Mutating a nanobody against interleukin-5

Interleukin-5 is a cytokine that promotes the growth and activation of eosinophils. The target here was the protein from the tammar wallaby, Notamacropus eugenii, with this sequence: GIATGNPVSRLVTETLSLITAHRTLLIGNGTLRISIPDPQNHPLCIEEIFQGIETLKNQTAEENVVEKIFQNLSSLKGYITAKEKQCGGERRRVEQFLDYLEEFLRTINIEWNTEWTVES

The binder was a nanobody (VHH), numbered sequentially rather than by an antibody scheme, which began as: QLQLVESGGGLVQAGGSLRLSCTASGSTLSMGWFRQGPGKEREFVAVIKLLINRTYYVDSVKGRFTISRDNAKNTLYLQMNSLKSEDTAVYYCAARPFSNVGKLYWGKGTRVTVSS

Co-folded model of the target and the binder:
Amino acid sequence: GIATGNPVSRLVTETLSLITAHRTLLIGNGTLRISIPDPQNHPLCIEEIFQGIETLKNQTAEENVVEKIFQNLSSLKGYITAKEKQCGGERRRVEQFLDYLEEFLRTINIEWNTEWTVES
Amino acid sequence: QLQLVESGGGLVQAGGSLRLSCTASGSTLSMGWFRQGPGKEREFVAVIKLLINRTYYVDSVKGRFTISRDNAKNTLYLQMNSLKSEDTAVYYCAARPFSNVGKLYWGKGTRVTVSS
Repeated sequence: GIATGNPVSRLVTETLSLITAHRTLLIGNGTLRISIPDPQNHPLCIEEIFQGIETLKNQTAEENVVEKIFQNLSSLKGYITAKEKQCGGERRRVEQFLDYLEEFLRTINIEWNTEWTVES
Repeated sequence: QLQLVESGGGLVQAGGSLRLSCTASGSTLSMGWFRQGPGKEREFVAVIKLLINRTYYVDSVKGRFTISRDNAKNTLYLQMNSLKSEDTAVYYCAARPFSNVGKLYWGKGTRVTVSS
């Protein structure tokens, strides 16, 4: 059988791996705050995520890692055709932003790959 | 806990049209419709996936039913045209919320009866 996923799954997996491998350095000394979309509005707030990535890029020594994350998210955006909107949100620690970003990536993967069936 | 409330069911003659609505109590990732006819198992009808803006339909309703969504109102619609007696069923709204995307949540259903 085929062991590899589709392009969406590959981009999600790669980006999650980048976050995991560099998490401590991305968090830094914990003083940076980033606006995080309300979790209840997550699917419609993709522009807020990109703004958060730009904020992180400008404040981290891991600029090359953040740029790769940005590029992967830009590629994933090509598979997302829902109308984007600016949602605003609370300013939170980088750790919380990375948690939100990881959940967003998993959500994209599920939305792309899951068939609807009657399950109980 | 996500709540889904359907409306719009009723009695309609074959060949007629009906529009179902489903309002969600919070944001959802995807929403869809299932139905259960008399003496039958619940079956998939249609789904709209929000992030990728794609719709899917069971073959028996293609060209006759249209699923749509108003994101500002958290409301899902099913426009049912050219109704047939075999479309008689309780129609259930279903949704996947963002916070628990692996699980479907269900409404209580709305009854549609198509008379000959």

The site combined target helices, including E103 to W112, with loops around Q40 to L44 and T81 and a tail from T114 to S120. In the starting complex, the binder's F34, F44, V47, A94 and L104 gathered around target W116, while its L29, L51 and F98 lay against target P43 and the nearby helix. All structures and outcomes described here were predicted by a model, and none was measured in an experiment.

Each mutant was compared with the parent sequence, meaning the best design up to that point. Mutations always refer to the binder.

The first mutant, N100→G, left the modelled interface about as good as before. The asparagine had no stable contact, and glycine only grazed target E103, so the side chain seemed to contribute little. The starting design remained the parent sequence.

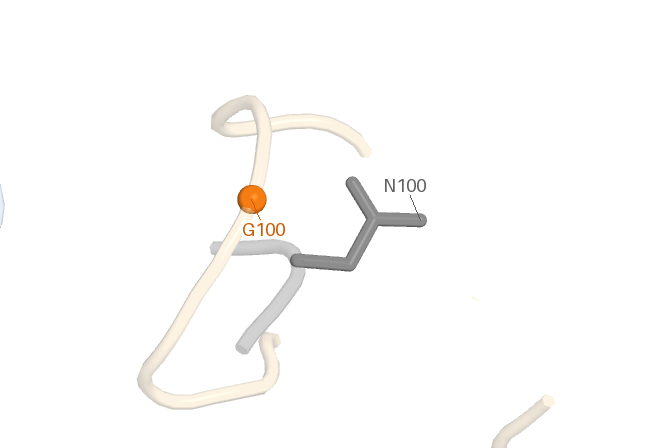
The N100→G position, with the old side chain in gray and the new residue in orange; target residues, blue in other close-ups, are too distant to appear. In every panel, a dashed line is a polar contact in that particular model; some don't hold up in repeat predictions, and the text doesn't count them.

A94→H made no appreciable difference to predicted binding and was set aside. Histidine rested against target W116 just as alanine had, while binder F34 lost its contacts with target W116 and T117. The larger side chain may simply have traded one packing arrangement for another.

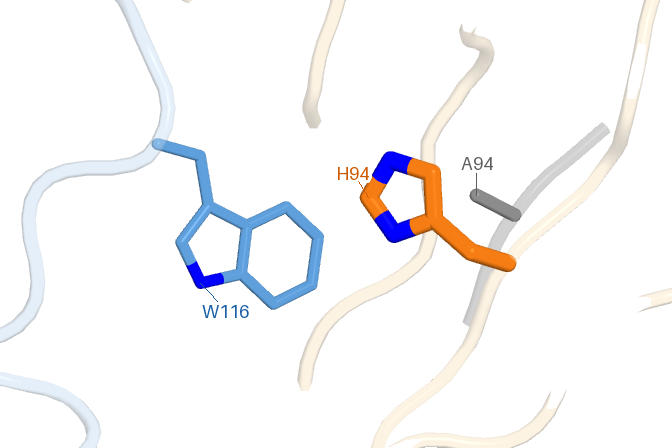
A94→H beside target W116.

With L51→F, the nanobody was about as likely to bind, by the model, and leucine stayed. The aromatic ring kept leucine's contacts with target P43, I108 and E111 and also reached I80 and F104, but a backbone hydrogen bond to target A82 disappeared. This largely hydrophobic patch apparently accepted a bigger residue without rewarding it.

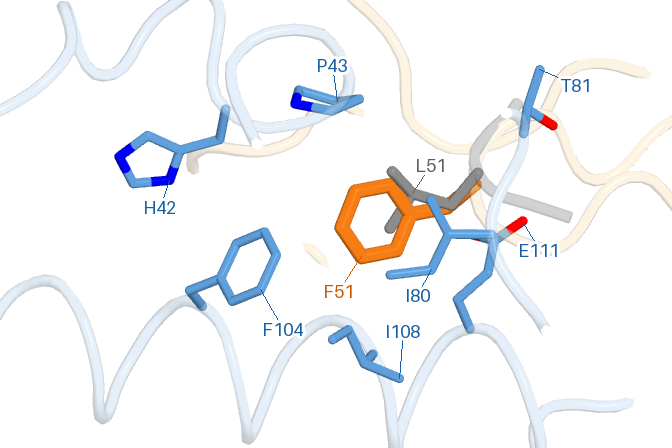
L51→F among target P43, I80, T81, F104, I108 and E111.

L50→S + R54→K came out level with the parent sequence and was not kept. Serine gave up leucine's packing against target P43 and L44, whereas lysine settled against target W112, which arginine had only brushed. Binder L51 picked up target L44, perhaps making up for part of the loss.

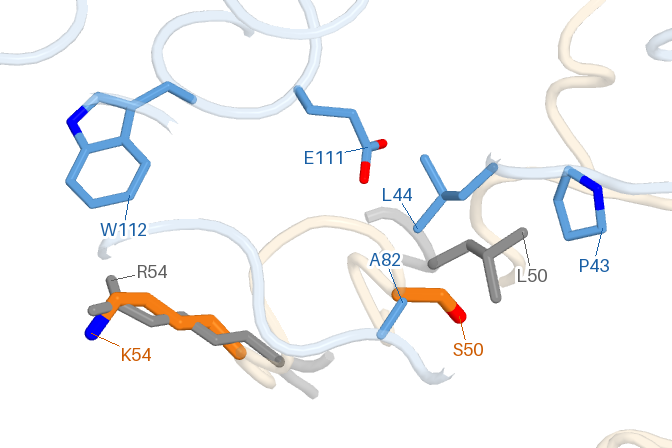
L50→S + R54→K with target P43, L44, A82, E111 and W112.

The modelled interface neither improved nor deteriorated with R96→Q, so arginine remained. Both side chains lay against target W116, suggesting that this contact did not require a positive charge.

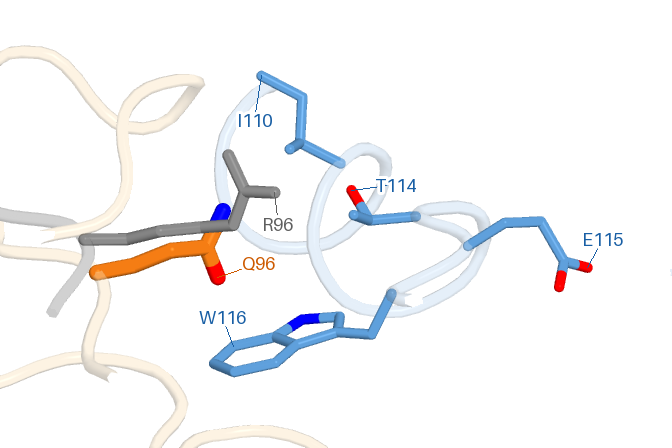
R96→Q near target I110, T114, E115 and W116.

For S27→T + V47→H, the prediction was essentially unchanged, and neither mutation was retained. Threonine preserved serine's hydrogen bond to the backbone of target Q40, as its hydroxyl group would allow, while its packing shifted to target N41 and H42. Histidine took valine's place against target W116 with no evident benefit.

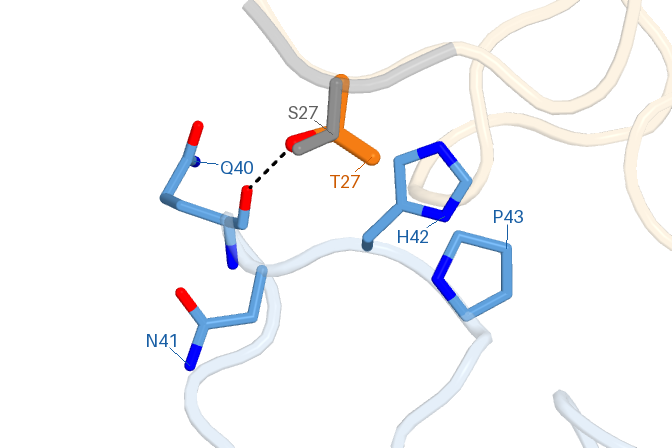
S27→T with target Q40, N41, H42 and P43.

P97→I + G102→P improved the modelled interface and became the parent sequence. Position 97 had no lasting target contact before or after, and the new proline only skimmed target I110 and S120. Nearby, binder R96 gained a salt bridge to target E111 and binder L104 met target S120, although binder L50 and L51 lost backbone hydrogen bonds to E111. Because proline restricts the backbone, removing one and adding another may have repositioned this binding loop. Neither mutation was tested alone.

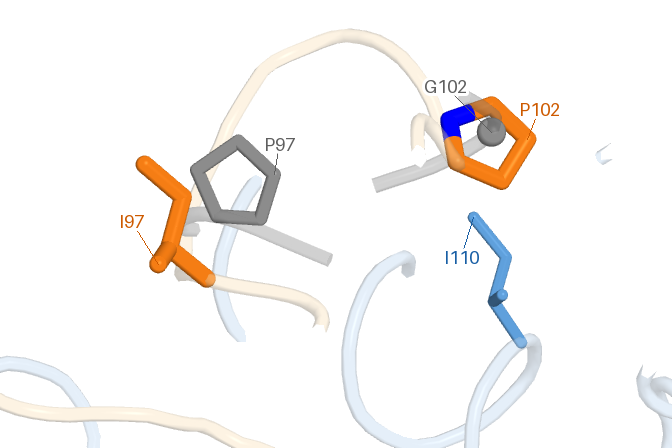
P97→I + G102→P with target I110.

S99→G made the nanobody slightly more likely to bind, by the model, and was carried forward. Both residues made only glancing contact with target E103, and binder L29 drew away from target E111. The contacts did not explain the small gain, though glycine's backbone freedom might have eased the loop.

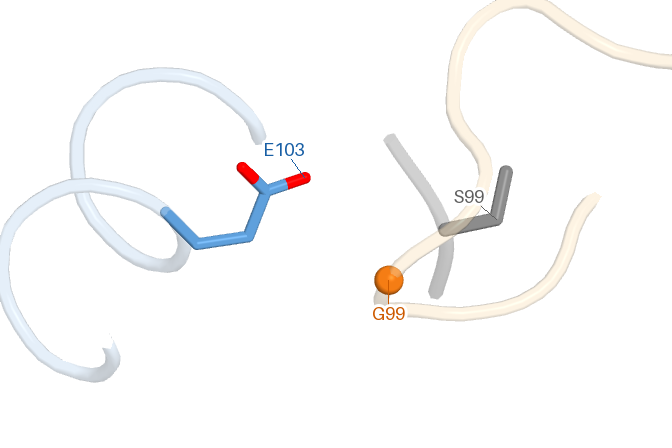
S99→G beside target E103.

With L50→P + V101→S, the modelled interface improved, and both mutations joined the parent sequence. Leucine by now only brushed target T81, as did proline, and serine lost most of valine's contact with target I110. The new interactions lay elsewhere: binder R96 leaned on target I110, binder S27 met target Q40, and the backbone of binder G99 hydrogen-bonded to target T107. An indirect effect on loop shape was plausible, but it could not be assigned to either mutation.

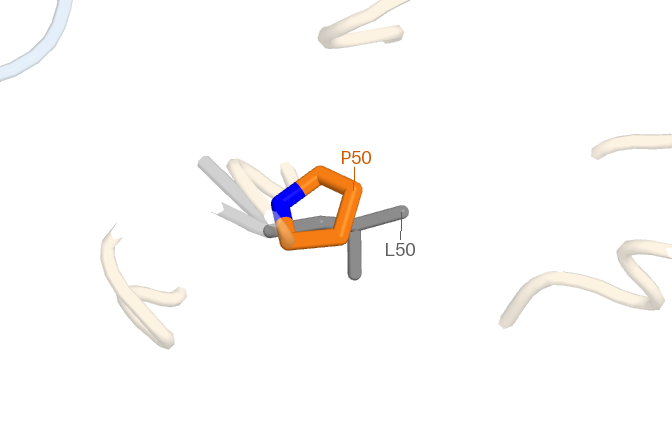
L50→P, with no target residue near enough to be shown.

The charge reversal K103→E had little effect on predicted binding and was dropped. Lysine and glutamate each scarcely reached target S120, so charge at this peripheral position probably mattered little.

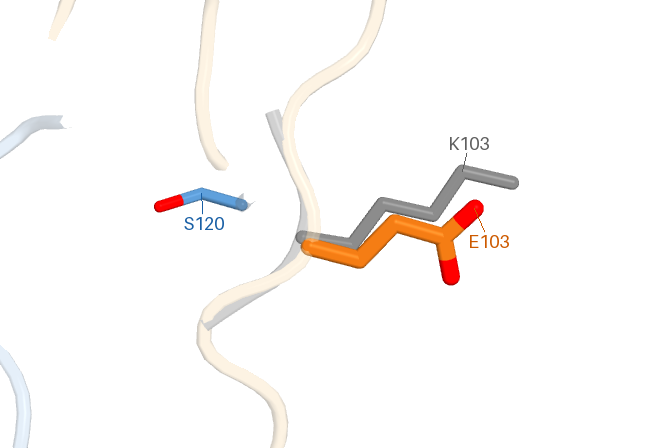
K103→E beside target S120.

N53→G left the nanobody no more or less likely to bind, by the model, and asparagine stayed. A faint contact with target T81 became a backbone hydrogen bond, but binder L29 and L51 lost their packing against target P43 and I80, respectively. The gains and losses may have cancelled.

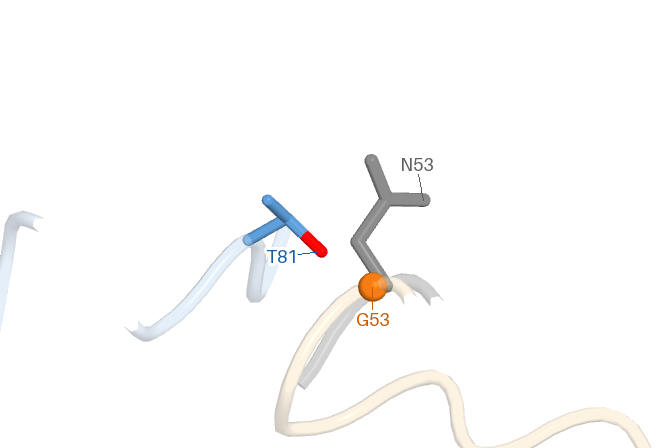
N53→G beside target T81.

The mutant L51→I + N100→G roughly matched the parent sequence and did not replace it. Leucine had lain against target I80 and I108; isoleucine met L44, I108 and E111 and formed backbone hydrogen bonds with T81 and A82. Glycine exchanged asparagine's packing on target R106 for light touches along the helix. Broader contact at position 51 again came without an overall gain.

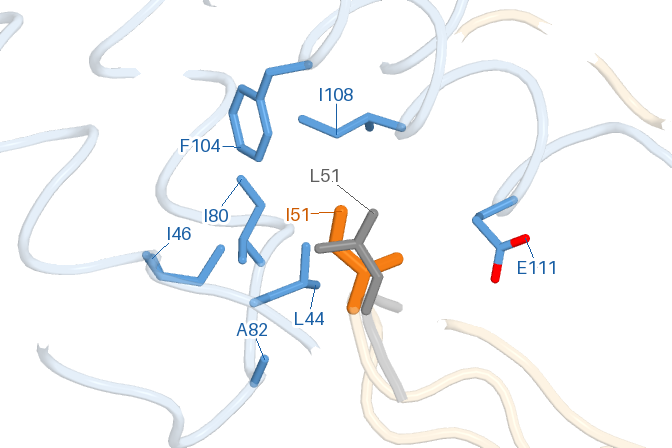
L51→I among target L44, I80, A82, F104, I108 and E111.

Under R54→K + N100→G, the modelled interface held steady, so the parent sequence stood. Lysine lay against target W112 as arginine did, consistent with either long, positive side chain suiting an aromatic ring. Glycine lost the packing on target R106 but made a backbone hydrogen bond to target T107.

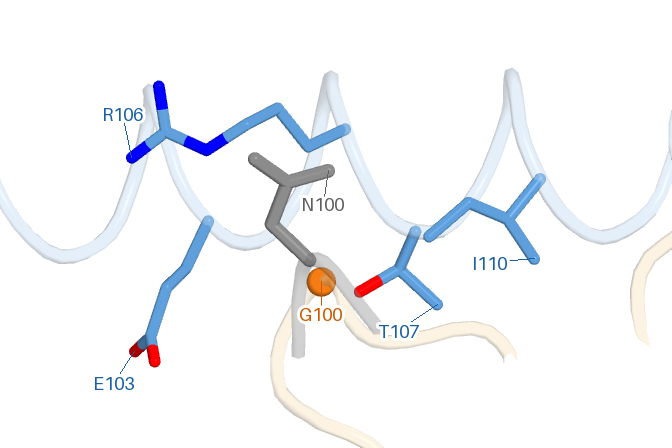
N100→G with target E103, R106, T107 and I110.

L29→A + N100→G made binding more likely, by the model, and was adopted. Leucine had rested on target P43 and E111, whereas alanine only grazed T107 and E111, and glycine kept just a light touch on target R106 and I110. Meanwhile binder K49 packed against target E111, and binder L51 left target I80 for P43 and T107. Trimming the side chains may have let their neighbors settle differently. N100→G had brought no gain in earlier mutants, but L29→A was never tested alone, so its own effect could not be separated from that of the pair.

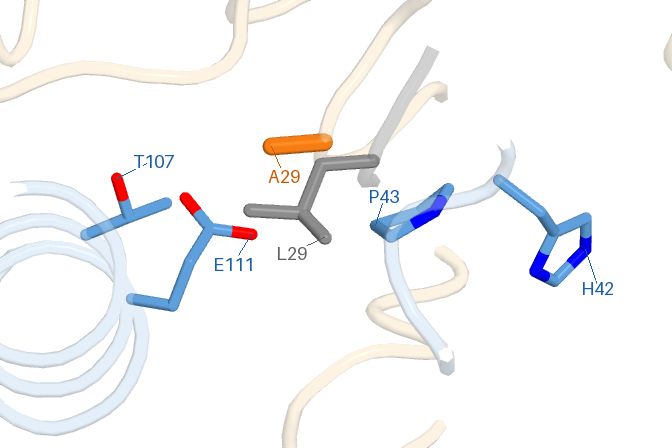
L29→A with target H42, P43, T107 and E111.

This mutant was the best design overall, with a confidently predicted interface, and was far more likely to bind than the starting nanobody, by the model. It carried L29→A + L50→P + P97→I + S99→G + N100→G + V101→S + G102→P, giving: QLQLVESGGGLVQAGGSLRLSCTASGSTASMGWFRQGPGKEREFVAVIKPLINRTYYVDSVKGRFTISRDNAKNTLYLQMNSLKSEDTAVYYCAARIFGGSPKLYWGKGTRVTVSS

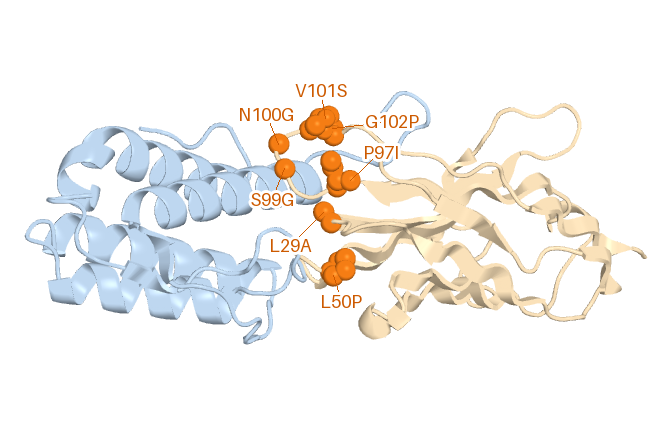
The whole final complex, with the target in pale blue, the binder in pale orange and side chains that differ from the start as orange spheres.

Taken together, the predictions favored a binder that surrounded target W116 with aromatic and aliphatic side chains, here F34, F44, V47, A94 and L104. Hydrophobic binder residues also covered the rest of the site, with L51 and F98 on target P43 and T107, and I52 on target I80 and W112. Polar groups completed the interface: binder R96 formed a salt bridge with target E111, binder S30 and K49 hydrogen-bonded to that same residue, and binder N53 and R54 hydrogen-bonded to target T81.

Around these anchors, the predictions favored small residues at binder positions 29 and 99 to 101, prolines at 50 and 102, and isoleucine in place of proline at 97, although all but G99 arrived in pairs. No mutant was clearly worse than its parent sequence, so no side chain was ruled out. What the results argued against was relying on extra bulk at binder positions 47, 51 or 94, or on a charge reversal at 103, since none of the mutants with those changes improved predicted binding.